Student: I have a nanobody and a target, and I want to learn which changes should improve the binding.
The target is a bacterial protein annotated as an antibiotic biosynthesis monooxygenase, possibly one domain of it: MLVLVVSLKVKSEMRAKFLEAAEDDSTCSVRDEPGCLRFDVVQDQADPNHFFFYEVYRDEAALEAHRKTPHYPRWRQAAEVCLAEPSQVTRSVSVFPRAYR
The nanobody, our first template, is: QVQLVESGGGLVQAGGSLRLSCAASGFSGDIDADAWYRQAPGKEREWVAAIFGLGNVIKYADSVKGRFTISRDNAKNTVYLQMNSLKPEDTAVYYCYVEDDYQYWGQGTQVTVSA

Predicted complex (target, then binder):
């Protein structure tokens, strides 16, 4: 599996808008993309303006398909407004579990 | 093959100016963000400035607001960081960062600000 581990820092005044956009991206990706297996949004307990996305795609083609969905431009537009700095992406491969449910 | 090449670093006296350049090549898609980061000895890399999209949104770290200006020349695929009113605490290796489908880092350019 192709995994994106994304660190996101938001402007405090934009946190509510960020969460609306993050929910939209997460929900639409899992619902509408056969190749998106997981899209978790979690918040750093030490910094309420620091979030992580944990995104799991079947392969590279699935990630390319994600970026061509109608909801991806909505997320990118919101990110331009809500993020305090560019997101940091660690591109990974899944090691365990061996089978992704 | 994507490449980022920084230039323009050097030694400058406090209160001086430098202009950093980052020439980009080999991109196959739209660029989502351009940014500058810096890392002082013994410290974590920190964000300095960013341009999102084709220059629609520009953001700065609080420590550099009003002194640094990020800009992009799309015809040359080059991002600039104009650094004015430099302080000794601005001394660091400065890294160019570009994001499209992937994230890319330059090799770094040293900026040293003497008191």

Tutor: Residues are numbered straight along each chain, so these are not standard antibody numbers. The target site combines a helical stretch from Glu60 to Cys82, the loop from Leu83 to Ser87, and strand residues such as Leu4, Val89 and Arg91. It offers greasy patches (Leu4, Leu63, Val81, Pro86), positive charge (Arg67, Arg76, Arg91) and negative charge (Glu60, Glu80, Glu85). Keep in mind that nobody has made or tested any of these binders: the structures and the binding effects are all predictions.

Student: What does the template touch at the outset?

Tutor: We can't say. The model doesn't place this nanobody on the target reliably, so until that changes, any reason I give rests on general chemistry alone.

Student: Round one, then: Phe52Leu in CDR2 with Tyr102Lys in CDR3. Two aromatic rings go, and one is replaced by a positive charge.

Tutor: The pair comes out behind in the prediction, so the template stays. The new placement is no more reliable than the old one. Perhaps a lysine is unwelcome near a site with several arginines, but the two mutations can't be separated here.

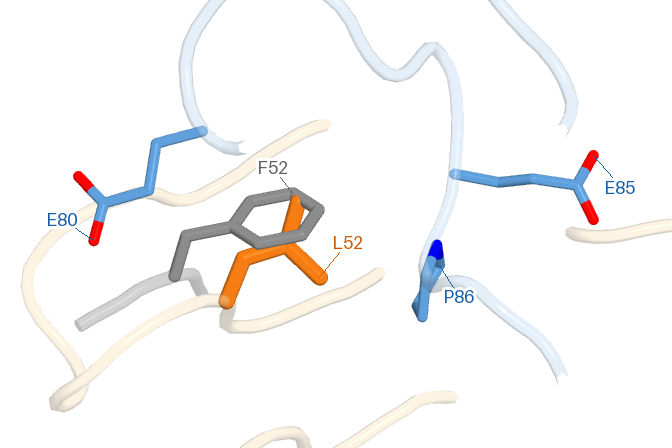
Phe52Leu in close-up, with the old side chain gray, the new one orange, and target residues Glu80, Glu85 and Pro86 blue. Throughout, dashed lines are the polar contacts of just the one model drawn; the discussion ignores those that don't recur across predictions.

Student: Round two is a single mutation in CDR3, Gln103Trp. A medium-sized polar side chain becomes a large aromatic one, and the old contacts are again unknown.

Tutor: It is expected to be a weaker binder, and the template is kept. Bulk may be the trouble, though no dependable contacts exist to confirm that.

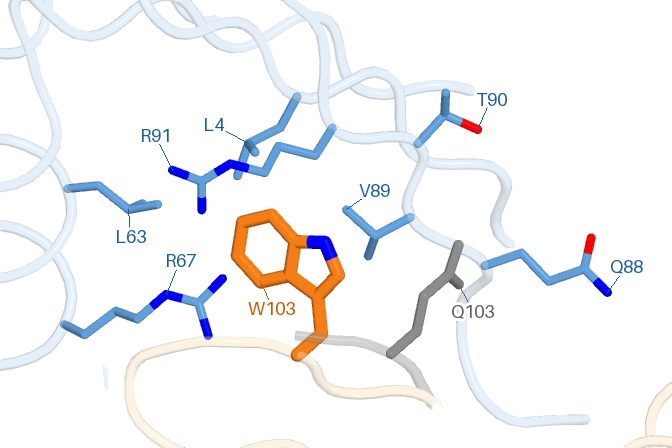
Gln103Trp in close-up, with target residues Leu4, Leu63, Arg67, Gln88, Val89, Thr90 and Arg91.

Student: In round three, CDR2 takes Gly53Asn and Lys59Trp. The first adds a side chain where there was none, and the second trades a charge for a ring.

Tutor: The calculation disfavors the pair, and we go back to the template. Losing the lysine's charge could matter, but the model shows no trustworthy contacts and the two changes came together.

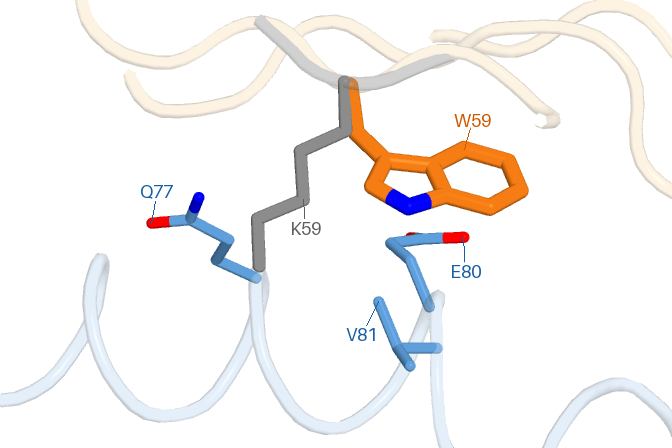
Lys59Trp in close-up, with the old binder laid onto the new pose and target residues Gln77, Glu80 and Val81.

Student: Round four changes two CDR3 neighbors, Asp101Leu and Tyr102Phe. One loses its charge, the other only its hydroxyl.

Tutor: Computed binding hardly moves, so the template isn't replaced. Either neither change matters much in this context, or they offset each other; the contacts can't tell us which.

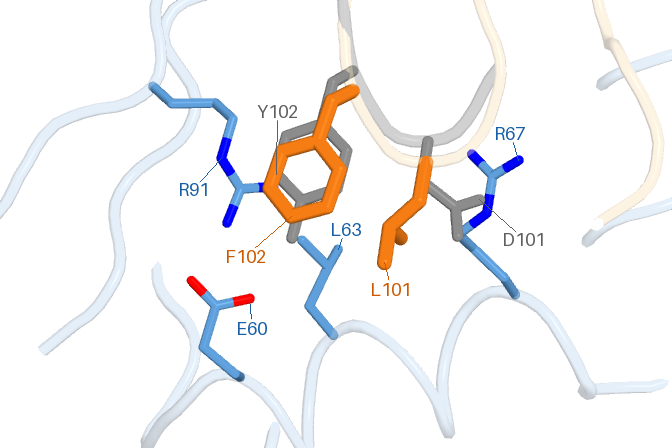
Asp101Leu and Tyr102Phe in close-up, with target residues Glu60, Leu63, Arg67 and Arg91.

Student: Round five pairs Phe52Tyr in CDR2 with Asp101Glu in CDR3. Both are gentle: an added hydroxyl, and a slightly longer acid.

Tutor: Gentle or not, the predicted effect is negative, and the template holds. With two changes and no reliable placement, I can't assign the blame.

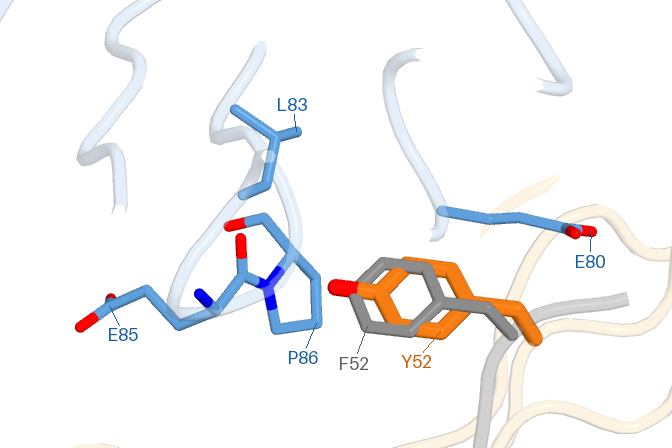
Phe52Tyr in close-up, with target residues Glu80, Leu83, Glu85 and Pro86.

Student: Round six puts a bigger, polar ring at a small CDR2 position: Ala50His.

Tutor: This one is expected to be a weaker binder, so it isn't carried forward. A likely reading is that position 50 has little room for a larger side chain, but the model gives no firm contacts to check.

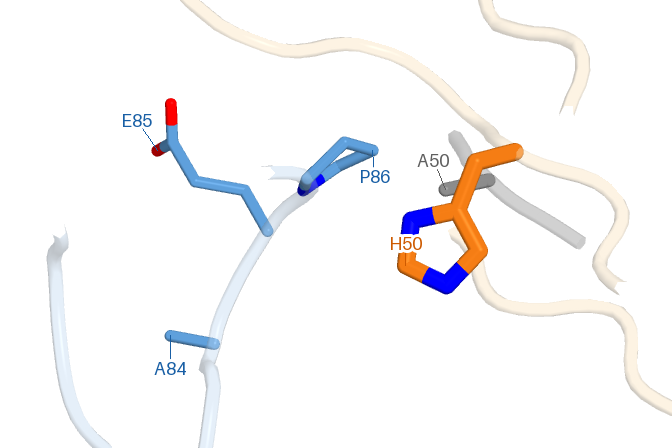
Ala50His in close-up, with target residues Ala84, Glu85 and Pro86.

Student: Round seven tries Phe52Tyr by itself.

Tutor: On its own it still comes out behind in the prediction, and the template stays. So this mutation is enough to cause a loss, with or without Asp101Glu. The extra hydroxyl probably sits poorly where a purely greasy ring is preferred.

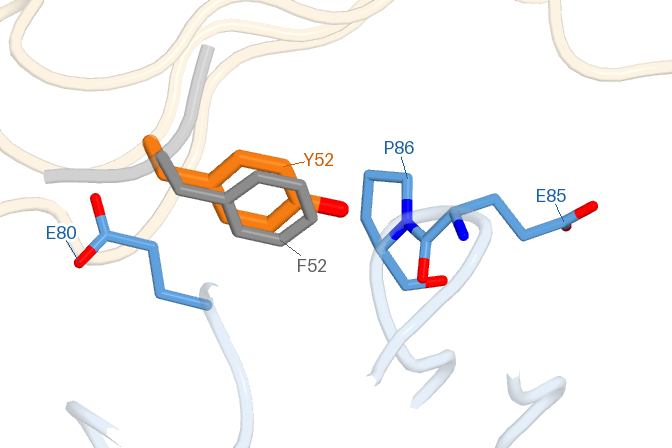
Phe52Tyr as a single mutation, in close-up with target residues Glu80, Glu85 and Pro86.

Student: For round eight, Ala35Tyr in CDR1 adds a large ring, while Tyr102Ala in CDR3 removes one.

Tutor: Computed binding goes down, and the template is unchanged. Cutting Tyr102 back to a methyl group gives up most of its surface, which may hurt, but Ala35Tyr could be equally responsible.

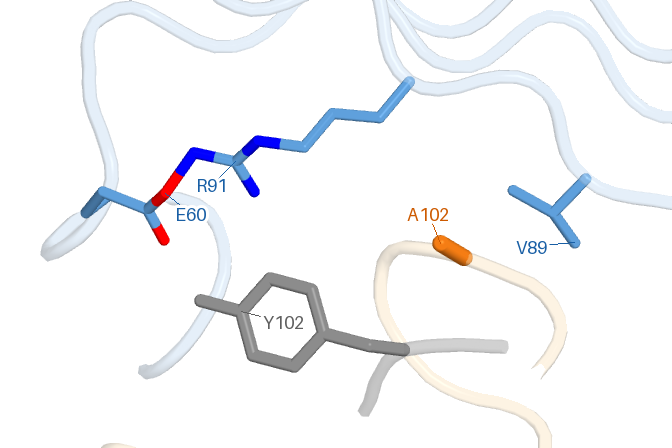
Tyr102Ala in close-up, with target residues Glu60, Val89 and Arg91.

Student: Round nine combines Ala50Leu in CDR2 with Tyr102Phe in CDR3, which we met in round four.

Tutor: The calculation disfavors it, and the template remains. Tyr102Phe was part of a neutral pair earlier, so Ala50Leu is the likelier culprit, and size at position 50 again looks like a problem. That is suggestive, not proven.

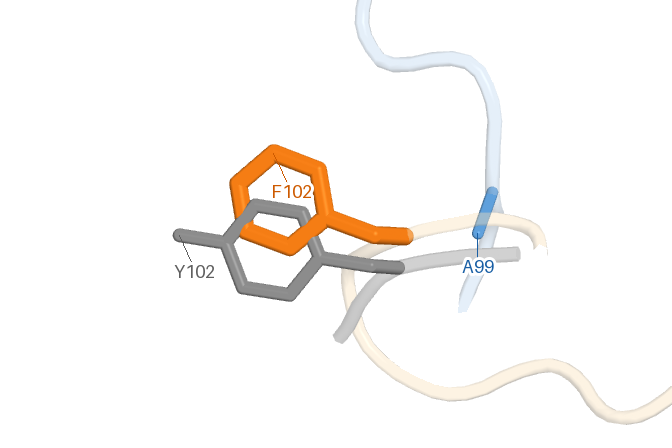
Tyr102Phe in close-up, with the old binder laid onto the new pose and target residue Ala99.

Student: Round ten is Gly55Ser, in CDR2. Glycine has no side chain, and we still don't know what the loop touches.

Tutor: Computed binding goes up by a large margin, and this becomes the new template. The model now shows contacts it can stand behind: Ser55 hydrogen-bonds to the target's Glu80 through both its backbone and its side chain. The likely reason is that serine brings a small hydroxyl, a good partner for a carboxylate, where glycine had nothing to offer.

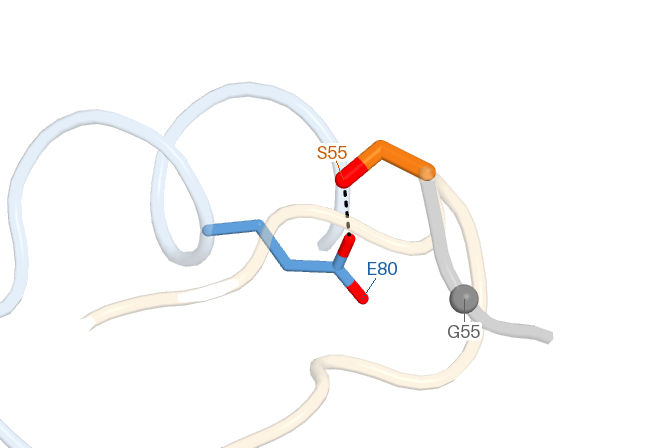
Gly55Ser in close-up, with the old binder laid onto the new pose and target residue Glu80.

Student: So contacts can be read from here on. Round eleven is Leu54Tyr, next door. In the template, Leu54 lies against the target's Arg76 and Gln77, and its backbone hydrogen-bonds to Glu80.

Tutor: The mutation is favored by the calculation, and it is carried forward. Tyr54 keeps the backbone bond to Glu80 and now rests against Pro73 and Arg76. An aromatic ring probably suits that proline and arginine better than leucine does. Elsewhere, the binder's Trp47 gains contact with Ala84, and its Glu99 hydrogen-bonds to the backbone of Val89.

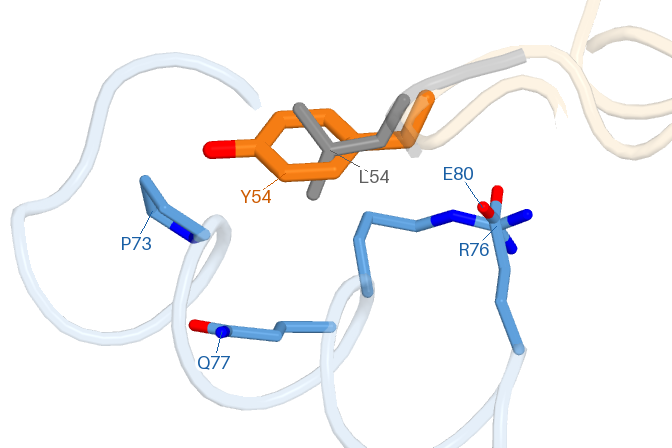
Leu54Tyr in close-up, with target residues Pro73, Arg76, Gln77 and Glu80.

Student: Round twelve joins Val57Ile in CDR2 to Asp101Thr in CDR3. Val57 makes only a slight contact with Glu80, while Asp101 lies against Leu63 and Arg67 and forms a salt bridge with Arg67. Giving up a salt bridge sounds risky.

Tutor: Even so, the pair comes out ahead in the prediction and becomes the template. Ile57 now reaches Val81, greasy against greasy. Thr101 still touches Arg67 and hydrogen-bonds to Arg91 through both backbone and side chain. Those new contacts may outweigh the lost salt bridge, but the pair can't be split. There are costs too: Ala33 and Tyr97 lose contacts with the loop and strand around Pro86 to Gln88.

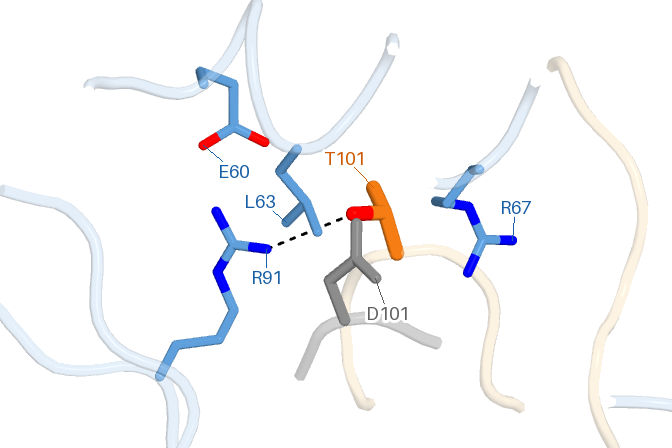
Asp101Thr in close-up, with target residues Glu60, Leu63, Arg67 and Arg91.

Student: Round thirteen stays in CDR1, with Gly29Ser and Asp32Leu. Gly29 has no lasting contact with the target. Asp32 forms salt bridges with Arg67 and Arg76, and its backbone hydrogen-bonds to Arg76.

Tutor: This is expected to be a weaker binder, so the template stands. Leu32 still lies against Arg76, but the salt bridges and the backbone bond are gone. An uncharged side chain can't pair with two arginines, which probably explains much of the loss, although Gly29Ser came along with it.

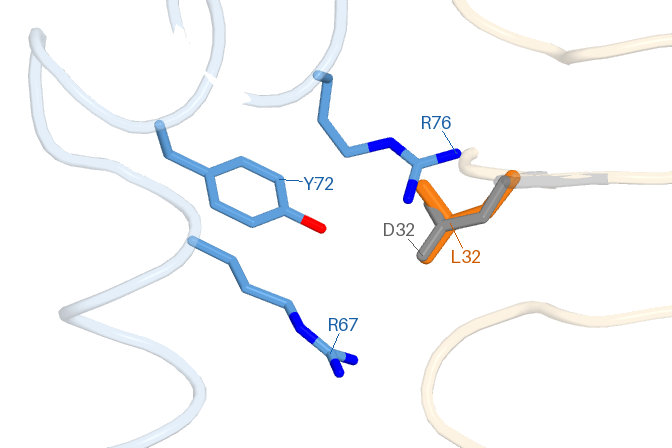
Asp32Leu in close-up, with target residues Arg67, Tyr72 and Arg76.

Student: Round fourteen has three mutations: Gly29Ser again, Asp30Pro beside it in CDR1, and Gln103Ser in CDR3. Asp30 just grazes Arg67, and Gln103 lies against Val89.

Tutor: The predicted effect is positive, and all three enter the template. Ser29 still has no steady contact, and Pro30 grazes Arg67 much as the aspartate did. Ser103 now hydrogen-bonds to the backbone of Val89, so a short polar side chain may fit there. Ala33 and Tyr97 also touch Pro86, and Tyr97 hydrogen-bonds to the backbone of Ser87, while Thr101 loses its backbone bond to Arg91. No single mutation can claim the gain.

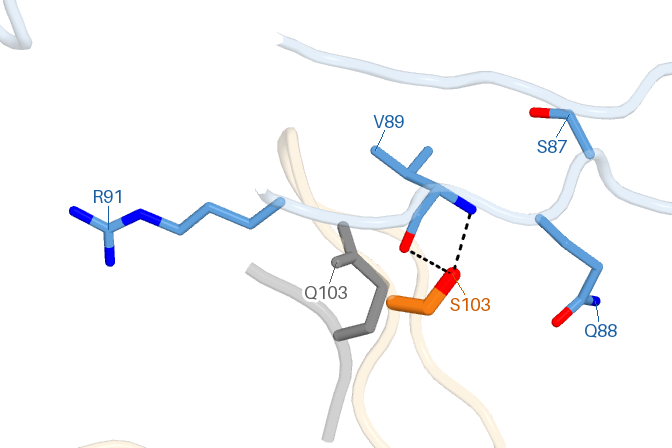
Gln103Ser in close-up, with target residues Ser87, Gln88, Val89 and Arg91.

Student: Round fifteen changes two of the newer residues, Ile57Thr in CDR2 and Ser103Trp in CDR3. Ile57 rests on Val81, and Ser103 holds the backbone of Val89.

Tutor: Computed binding drops sharply, and the template is kept. Thr57 only brushes Glu80. Trp103 covers Leu4, Val89 and Arg91 but loses the hydrogen bond, and contacts with Leu83 and Pro86 disappear elsewhere. The tryptophan is probably too big to sit there without disturbing its surroundings, but the threonine may share the blame.

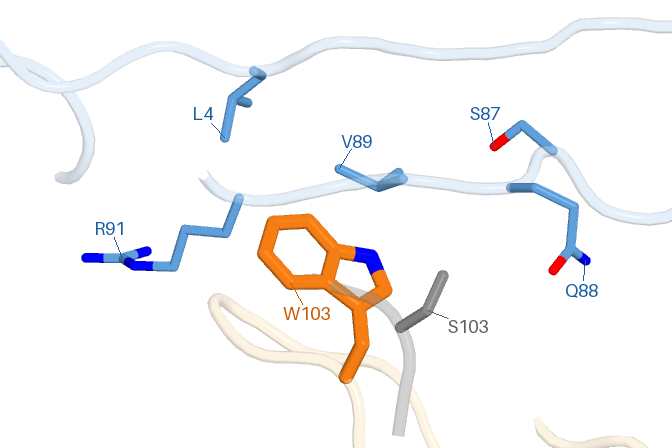
Ser103Trp in close-up, with target residues Leu4, Ser87, Gln88, Val89 and Arg91.

Student: Round sixteen has three mutations: Ser55Pro in CDR2, with Glu99Gln and Tyr102Asp in CDR3. Ser55 holds Glu80. Glu99 has a salt bridge with Arg76, a hydrogen bond to Ser87 and contact with Val89. Tyr102 covers Leu4, Leu63 and Arg91 and hydrogen-bonds to Glu60.

Tutor: The trio falls far behind in the prediction, and the template survives. Pro55 has no steady contact with the target, Gln99 keeps Ser87 but not the salt bridge, and Asp102 touches only Arg91. Each change removes something the site seemed to use: a hydroxyl, a charge, an aromatic ring. How the loss divides among them is unknown.

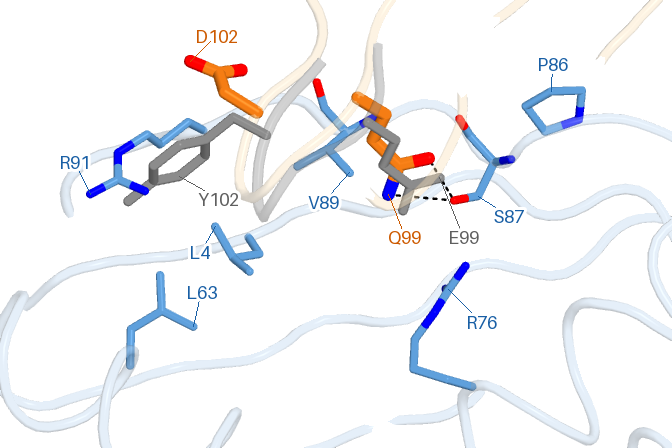
Tyr102Asp and Glu99Gln in close-up, with target residues Leu4, Leu63, Arg76, Pro86, Ser87, Val89 and Arg91.

Student: Which design stands as the best?

Tutor: The template from round fourteen, which the calculation places far ahead of the starting nanobody, with an interface the model is confident about.
Its sequence is: QVQLVESGGGLVQAGGSLRLSCAASGFSSPIDADAWYRQAPGKEREWVAAIFGYSNIIKYADSVKGRFTISRDNAKNTVYLQMNSLKPEDTAVYYCYVEDTYSYWGQGTQVTVSA

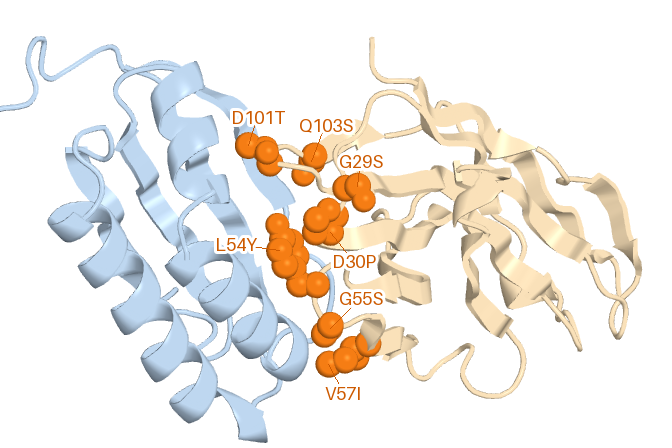
The whole final complex, with the target pale blue, the binder pale orange, and the side chains that differ from the start shown as orange spheres.

Student: So what does this target want from a binder?

Tutor: The predictions favor a CDR2 that grips the end of the helix. Position 55 wants a small hydroxyl for Glu80; Gly55Ser alone brought a large gain, and proline there was part of a steep loss. Position 54 favors an aromatic ring against Pro73 and Arg76. Position 52 should stay phenylalanine, against Glu80, Leu83 and Pro86, since tyrosine alone was worse and leucine lost in a pair. Position 50 should stay small beside Pro86. Position 57 seems to like a greasy isoleucine near Val81, and Lys59 is worth keeping for its hydrogen bonds to the backbone of Glu80, Val81 and Leu83, though both were tested only in company.

Student: And the other loops?

Tutor: They answer the arginines. Asp32 pairs with Arg67 and Arg76, and Glu99 with Arg76, so acids look right there, though their replacements were never tried alone. At position 102, keep an aromatic ring over Leu4, Leu63 and Arg91: lysine, alanine and aspartate all appeared in losing combinations, while phenylalanine was neutral in one pair and behind in another. Position 101 is more tolerant, with threonine in a winning pair and leucine in a neutral one. Position 103 favors a short polar side chain, and tryptophan lost there both alone and in a pair.

Student: What should I avoid?

Tutor: Bulk at positions 50 and 103, an extra hydroxyl on Phe52, and trading away the acids that face the arginines. All of this is what the predictions favor; only an experiment could show whether the nanobody really binds.